Student: The target is a response regulator from Alphaproteobacteria: MNILIVEDEAVLAMALEHAIEDAGHAVAGWATCLSEANALIETGTADLALVDIHLADGVTGVEVADRLGRETGAAVVFMTANAKLIPEDFVGALGVIAKPYTSGGLQAVLKYLEQGITAPPPSLTPPSGLTLAPDYHDRWSR

The starting design is a 64-residue minibinder: HFPIRSQIRLLKEIAQPLFREYRELWAAGAEKSERYKRLRRYLRRIERYIEALERELAREEAAQ

The two are predicted to dock like this:
């Protein structure tokens, strides 16, 4: 998969890049704020976006996720320490990965998401590091 | 003593401008340049050092 990273902290973004590459995927790009994410939306090439809710310009990750899902067709997964900031409908996102996460936990999530995105529904059990959005819970956890 | 949390914070601050340059080189198609390769190695070293400091911090907090 081509995976977009929306994260403002450099060390976390580098750790995500490493985990993505180790899982056999490629990084489609990085954004640290809404304006950078909007520029990447114009190119529209990612399969999955990993989106932090808190970015360099504030609590803008929900708007980023909404626009990515609507305008690029990318699957979106939130990454946050504060999941209560996510709207109840997840703005069309697949789910959320809670911070902090481990490298092994992220690997399990990426394997599950690859199955679900390329050949829905996934046959794997949802990993403990991923909470599915209500709209996906029935479709992907059967 | 100099707190581990302050060391981690400083390393994260050092990494931010390096990562900005790293992304700019990638966007410019310069991922084969020596500067890009050096930045990738240095950022990876910072990341691993922060991981080691975070493990040390967890051991100190568990021992209290």
């Amino acid at each position: 998969m081509n995976i977009l990273i929306v994260e403002d902290e450099a060390v976390l973004a580098m750790a995500l890049e490493h985990a993505i590459e180790d899982a056999g995927h490629a990084v489609a790009g990085w954004a640290t704020c809404l304006s950078e994410a909007n520029a990447l939306i114009e190119t529209g090439t990612a399969d999955l976006a990993l989106v932090d809710i808190h970015l360099a310009d504030g609590v803008t990750g929900v708007e980023v996720a909404d626009r990515l899902g609507r305008e690029t067709g990318a699957a979106v997964v939130f990454m946050t320490a504060n999941a209560k900031l996510i709207p109840e409908d997840f703005v069309g996102a697949l789910g959320v990965i809670a911070k902090p996460y481990t490298s092994g936990g992220l690997q399990a999530v990426l394997k599950y998401l690859e199955q679900g995105i390329t050949a829905p529904p996934p046959s794997l059990t949802p990993p403990s590091g991923l909470t599915l959005a209500p709209d996906y819970h029935d479709r992907w956890s059967r | 003593h100099f707190p581990i949390r302050s060391q981690i914070r400083l390393l994260k601050e050092i990494a931010q401008p390096l990562f900005r340059e790293y992304r700019e080189l990638w966007a410019a198609g310069a991922e084969k340049s020596e500067r890009y390769k050096r930045l990738r190695r240095y950022l990876r070293r910072i990341e691993r050092y922060i991981e080691a400091l975070e493990r040390e911090l967890a051991r100190e907090e568990a021992a209290q």

How does it sit on the target?

Tutor: The structures and binding outcomes here are all computed, and none has been measured. On binder helix 1, Phe19, Tyr22, Arg23 and Trp26 gather around target Trp30, while Lys12 and Gln16 meet the stretch around target Glu9. Helix 2 covers target Val11, Met14 and His18, and its Arg40 pairs with target Glu17 and Glu21. This design is the current lead.

Student: Would p.Ala15Leu be worth keeping?

Tutor: No, predicted binding declines. Binder Ala15, on helix 1, only grazes target Ala10 and Val11. The mutant has no reliable pose, so it is only an inference that leucine is too bulky there.

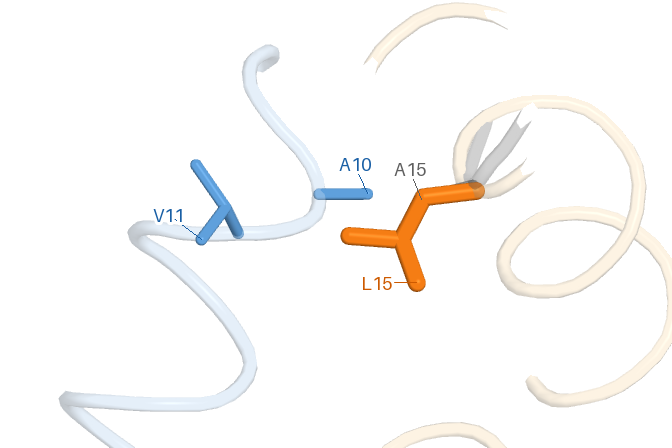
The p.Ala15Leu replacement beside target Ala10 and Val11, with the old side chain gray, the new one orange and target residues blue. In every panel, a dashed line is a polar contact in that particular model; a bond that most other predictions lack is treated as absent in the text.

Student: Does p.Arg40Leu leave binding intact?

Tutor: No, it is predicted to impair binding. Leucine cannot form binder Arg40's salt bridges to target Glu17 and Glu21, and the mutant cannot be placed confidently. That acidic patch probably needs a positive partner.

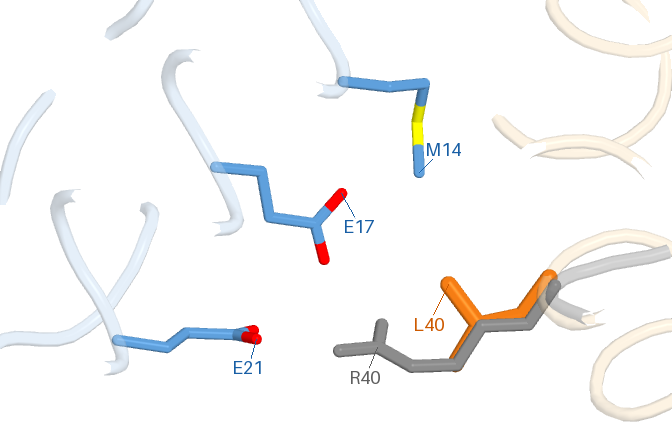
The p.Arg40Leu replacement with target Met14, Glu17 and Glu21.

Student: How does p.Gln16Trp fare against the current lead?

Tutor: It fares worse in the prediction. Binder Gln16 hydrogen-bonds to the backbone of target Asp8 and Ala10. A bulky indole probably cannot copy that amide's geometry, though the mutant's placement is uncertain.

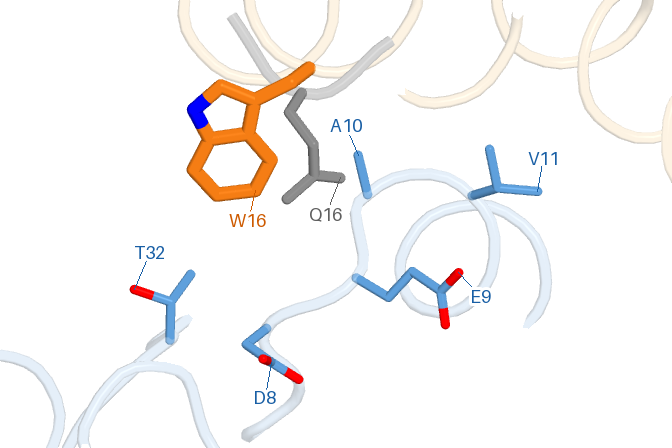
The p.Gln16Trp replacement with target Asp8, Glu9, Ala10 and Val11.

Student: If p.Arg23His were adopted, would it help?

Tutor: No, expected binding falls sharply. Binder Arg23 lies against target Trp30 and forms a salt bridge with target Glu36. No dependable pose emerges for the mutant, but histidine, shorter and mostly neutral, seems ill suited to that double role.

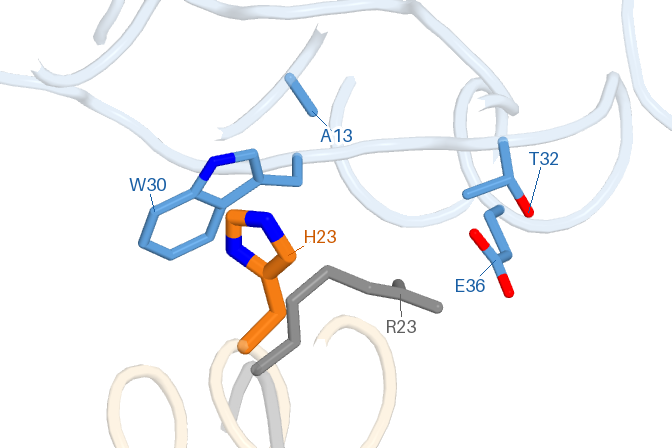
The p.Arg23His mutant laid onto the current lead's pose, near target Trp30 and Glu36.

Student: Does binding survive p.Ala15Leu together with p.Phe19Ala?

Tutor: It is predicted to suffer badly, with no settled pose. Binder Phe19 nestles among target Ala10, Ala13, Met14 and Trp30, and alanine would presumably leave a hydrophobic hollow. Since p.Ala15Leu alone costs less, losing the ring probably adds to the damage.

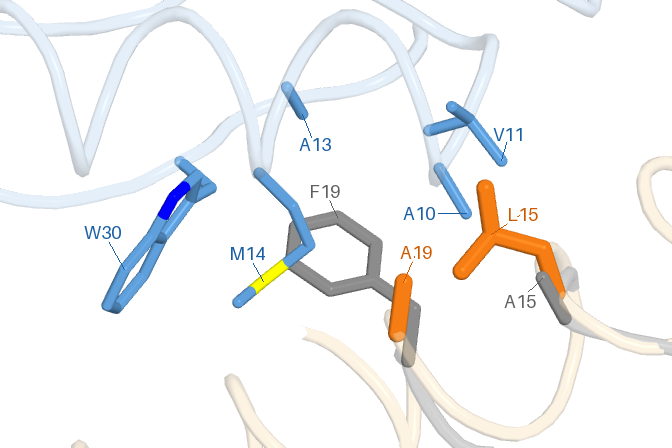
The p.Ala15Leu and p.Phe19Ala mutant laid onto the current lead's pose, near target Ala10, Met14 and Trp30.

Student: How does the pair p.Arg44Ile and p.Ile46Arg compare?

Tutor: Its computed binding is worse. On helix 2, binder Arg44 hydrogen-bonds to target His18, which an isoleucine side chain cannot do, and binder Ile46 skims target Val11, a nonpolar neighbor for a new charge. The pose is uncertain, and neither replacement can be blamed alone.

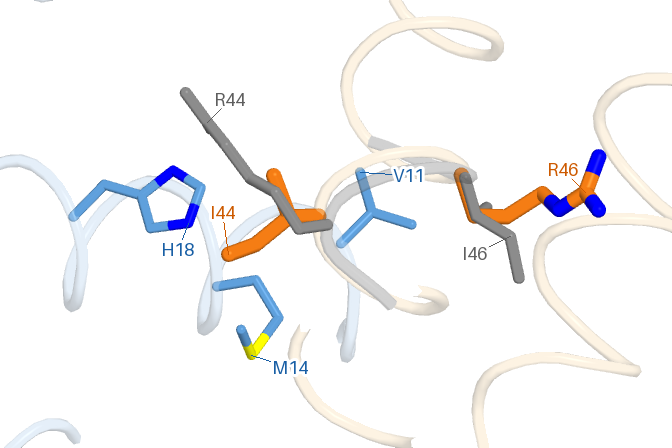
The p.Arg44Ile and p.Ile46Arg replacements with target Val11, Met14 and His18.

Student: Is p.Tyr22Trp worth adopting?

Tutor: No, modelled binding weakens. Binder Tyr22 rests against target Met14, Glu17 and Trp30, and hydrogen-bonds to that glutamate. Tryptophan lacks the hydroxyl and may fit less well, although there is no trustworthy pose to show it.

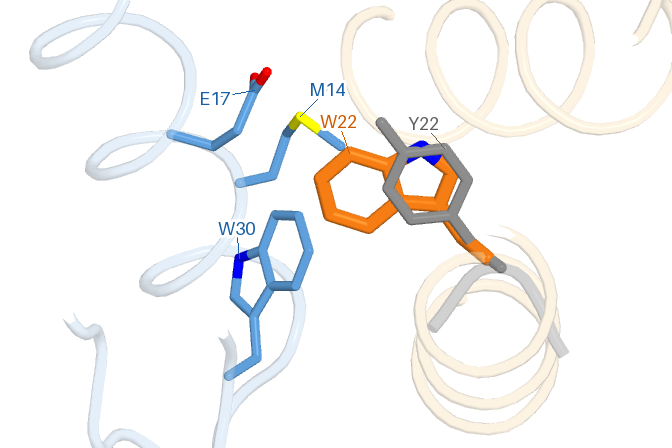
The p.Tyr22Trp replacement with target Met14, Glu17 and Trp30.

Student: Do p.Arg23Phe and p.Arg44Thr together preserve binding?

Tutor: No, predicted binding is severely impaired, and the placement is unresolved. The binder gives up the arginines that engage target Glu36 and His18. Shedding positive charge against an acidic surface is a plausible cause, but the two effects cannot be separated.

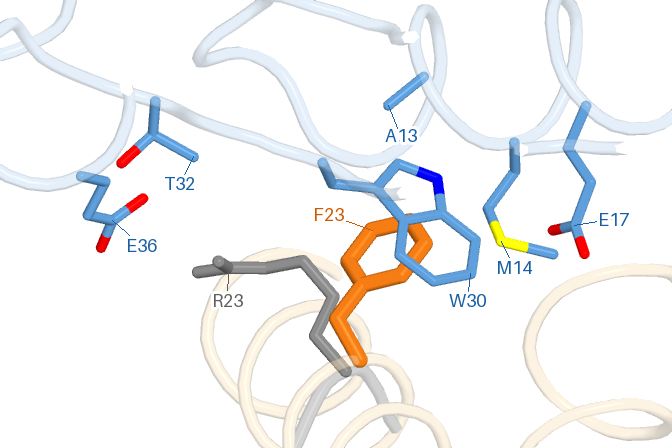
The p.Arg23Phe replacement, laid onto the current lead's pose, near target Trp30, Thr32 and Glu36.

Student: How does the p.Glu47Ala mutant fare?

Tutor: It is predicted to bind better and becomes the current lead. Binder Glu47, on helix 2, lies against target Val11 and Ala15, whereas alanine just brushes Val11. Meanwhile binder Arg44 trades its hydrogen bond to target His18 for salt bridges with target Glu17 and Glu21. Removing a carboxylate from a nonpolar spot on an acidic face may outweigh the lost packing.

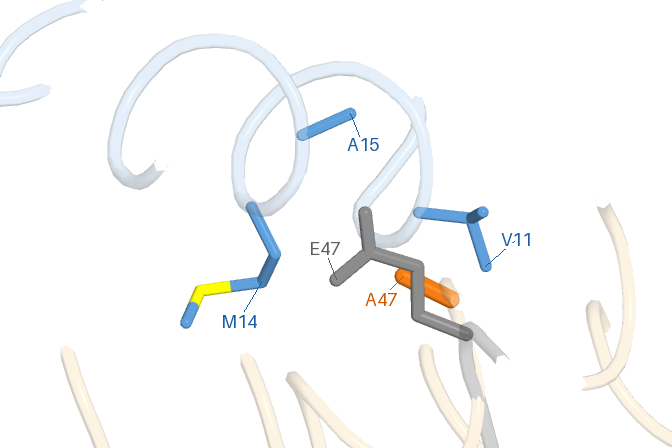
The p.Glu47Ala replacement with target Val11, Met14 and Ala15.

Student: Would p.Gln16Glu be worth adding?

Tutor: No, computed binding declines. Binder Gln16's hydrogen bonds to the backbone of target Asp8 and Ala10 give way to glancing contact. Glutamate has a similar shape but no side-chain donor, and target Asp8 and Glu9 may repel it.

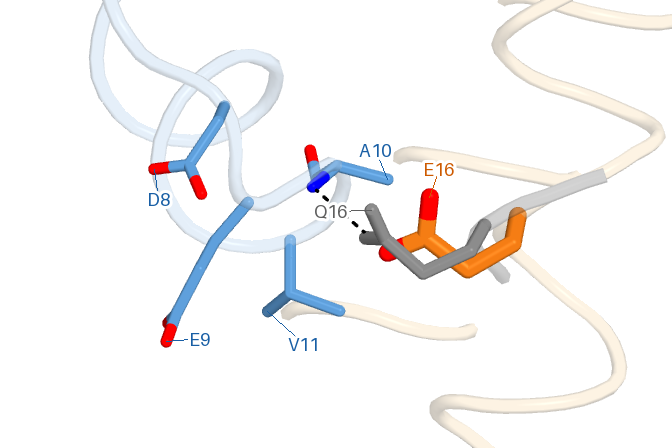
The p.Gln16Glu replacement with target Asp8, Glu9 and Ala10.

Student: Does p.Ile50Val leave binding intact?

Tutor: Yes, and predicted binding improves, so this mutant is now the current lead. Both side chains meet target Val11 from helix 2. Valine is one carbon smaller, but the contacts do not explain the gain.

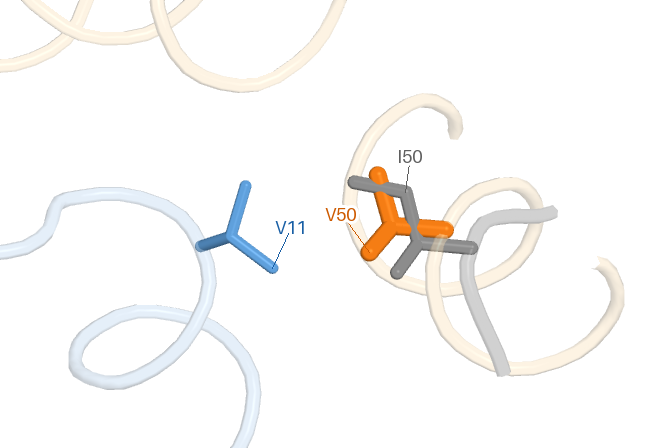
The p.Ile50Val replacement with target Val11.

Student: How do p.Arg40Lys and p.Arg44Phe fare together?

Tutor: They fare better in the prediction, and both join the current lead. Binder Lys40 keeps the salt bridges to target Glu17 and Glu21, while position 44 exchanges its own for a ring lying across target Met14, Glu17 and His18. One cation may be enough for those acids, freeing its neighbor to bury surface, though neither replacement is tested alone.

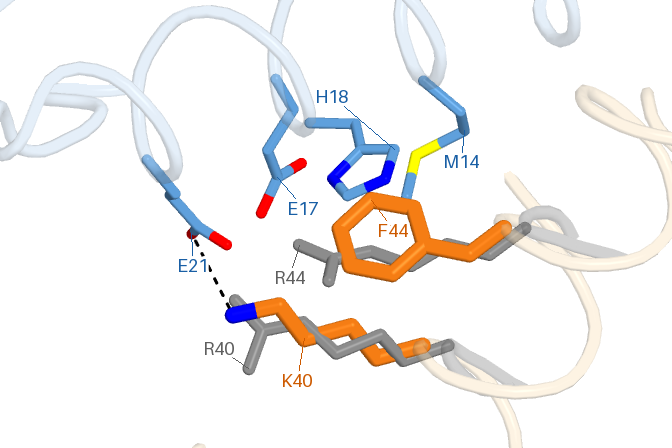
The p.Arg40Lys and p.Arg44Phe replacements with target Met14, Glu17, His18 and Glu21.

Student: Would p.Glu60Gln be worth keeping?

Tutor: Not especially; expected binding barely changes, and the current lead stays. Binder position 60, far along helix 2, makes no lasting target contact with either residue, which probably explains why its charge matters little.

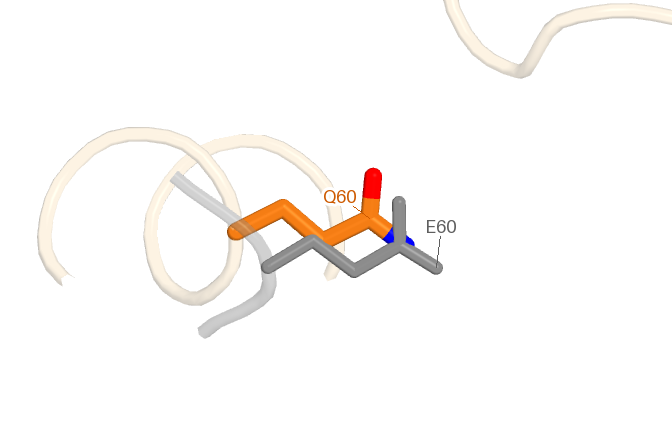
The p.Glu60Gln replacement, with no target residue near enough to draw.

Student: Does binding hold with p.Arg23Leu and p.Trp26Met?

Tutor: No, it is predicted to drop steeply. Binder Leu23 still touches target Trp30 but cannot pair with target Glu36, and binder Met26 loses the tryptophan's contact with Trp30. Binder Lys12 gains a salt bridge to target Glu9 and binder Ala47 settles against target Val11, apparently without compensating. Either replacement could drive the loss.

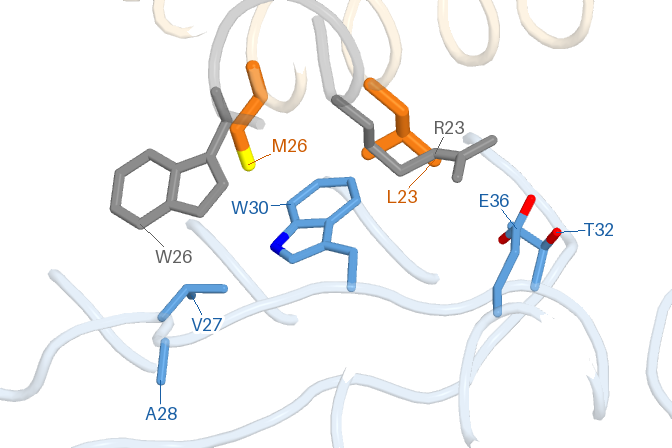
The p.Arg23Leu and p.Trp26Met replacements with target Ala28, Trp30 and Glu36.

Student: How does p.Phe19Met compare with the current lead?

Tutor: Its modelled binding is far worse. Binder Met19 still reaches target Ala10, Met14 and Trp30, but loses Ala13. Hydrophobicity alone seems insufficient: a flexible chain probably fills this site less well than a flat, rigid ring.

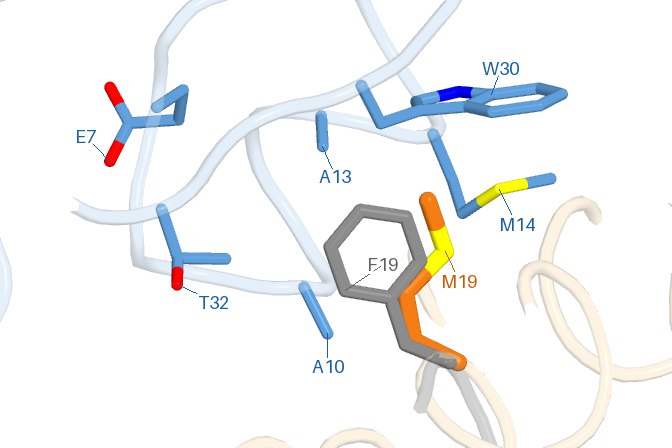
The p.Phe19Met replacement with target Ala10, Ala13, Met14 and Trp30.

Student: If p.Leu43Tyr were adopted, would binding benefit?

Tutor: No, predicted binding declines greatly. Binder Leu43, on helix 2, sits against target Met14. Tyrosine adds hydrogen bonds to the backbone of target Ala10 and Met14, but binder Phe19 and Tyr22 both lose Met14, and binder Lys12 loses target Glu9. The larger ring appears to win its contacts at its neighbors' expense.

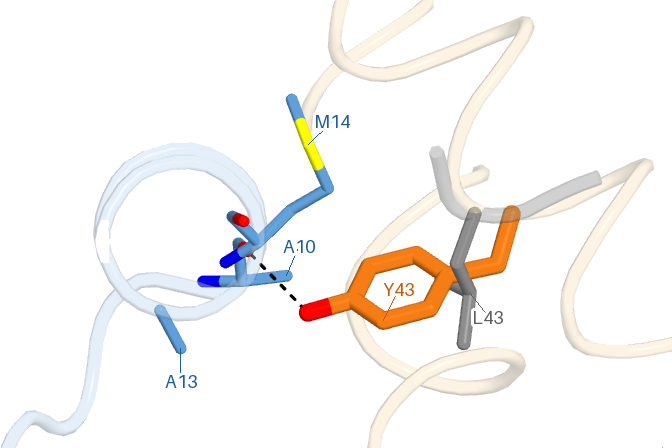
The p.Leu43Tyr replacement with target Ala10, Ala13 and Met14.

Student: Does p.Leu43Ile preserve binding?

Tutor: No, it impairs computed binding. Binder Ile43 still meets target Met14, and binder Ala47 gains contact with target Val11, but binder Phe44 slips off target Glu17. Branching closer to the backbone may disturb the fit even at equal size.

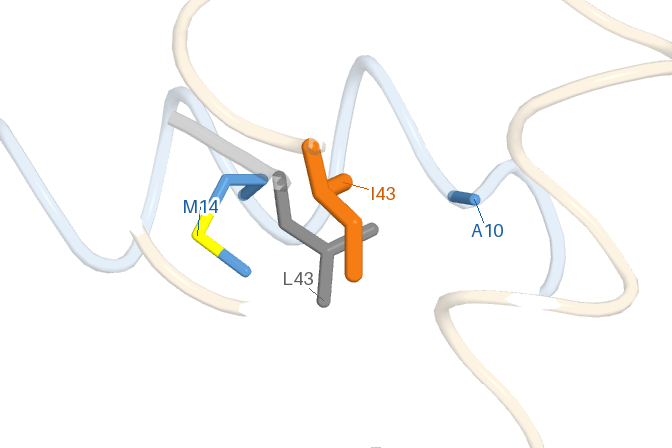
The p.Leu43Ile replacement with target Ala10 and Met14.

Student: How does p.Phe19Tyr fare?

Tutor: About equally in the prediction, so the current lead keeps Phe19. Tyrosine retains target Ala10, Ala13 and Trp30, exchanges Met14 for Thr32, and hydrogen-bonds to the backbone of target Glu7. With the ring preserved, the gains and losses seem to cancel.

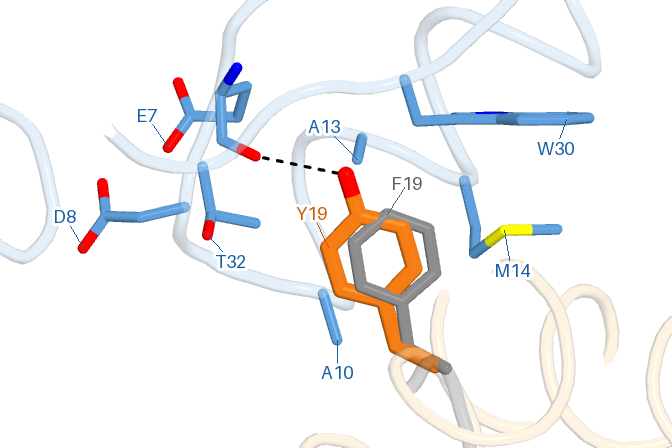
The p.Phe19Tyr replacement with target Glu7, Ala10, Ala13, Met14, Trp30 and Thr32.

Student: Would p.Lys12Glu with p.Arg23Val be worth keeping?

Tutor: No, expected binding falls heavily, and no convincing pose emerges. Binder Lys12 lies against target Glu9 and Val11, so glutamate there would face a like charge, while valine cannot supply binder Arg23's salt bridge to target Glu36. Both may contribute.

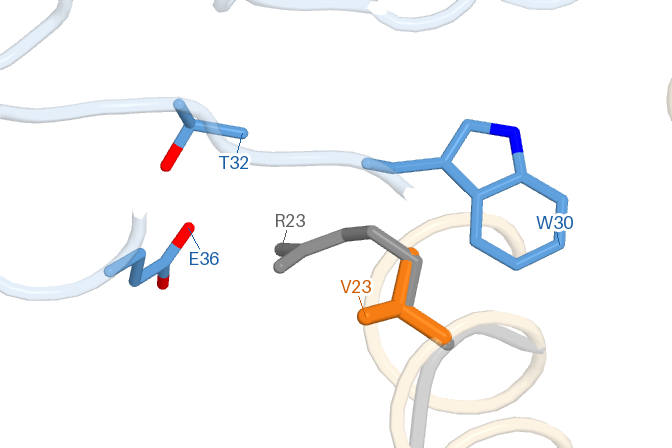
The p.Arg23Val replacement, laid onto the current lead's pose, near target Trp30, Thr32 and Glu36.

Student: Which design comes out best overall?

Tutor: The one carrying p.Arg40Lys, p.Arg44Phe, p.Glu47Ala and p.Ile50Val, all on helix 2. Its interface is modelled with confidence, and it is predicted to bind far better than the starting design.

Its sequence is: HFPIRSQIRLLKEIAQPLFREYRELWAAGAEKSERYKRLKRYLFRIARYVEALERELAREEAAQ

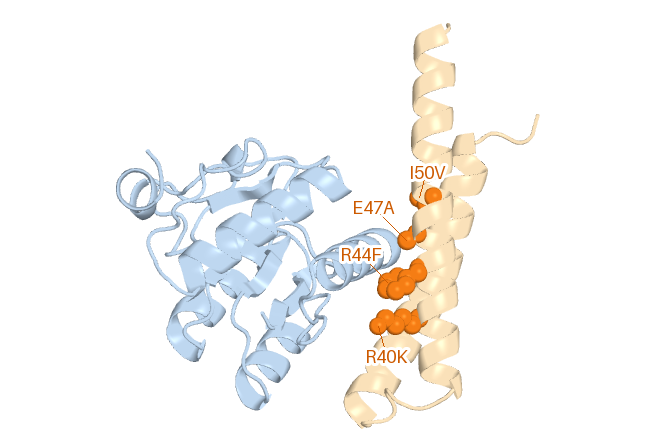
The final complex, with the target pale blue, the binder pale orange and side chains that differ from the start as orange spheres.

Student: What does this target want from a binder?

Tutor: The predictions favor a hydrophobic center over target Met14 and Trp30, bordered by positive charges that meet the target's glutamates.

On binder helix 1, that means phenylalanine or tyrosine at 19, Tyr22 reaching target Glu17, and the Gln16 amide bonding to the target's backbone. Arg23 links target Trp30 and Glu36, and every mutant lacking it is predicted to do far worse, although only histidine is tested alone. Lys12 and Trp26 seem worth retaining, on the weaker evidence of paired replacements.

On binder helix 2, the predictions favor a cation at 40 for target Glu17 and Glu21, leucine at 43 against target Met14, and Phe44 in company with Lys40. Near target Val11, they prefer the smaller nonpolar side chains of Ala47 and Val50.

They disfavor glutamate at binder positions 16 and 47, extra bulk at 15, 16, 22 and 43, and loss of the ring at 19. A new hydrogen bond is no guarantee of better predicted binding, especially when it costs packing on target Met14.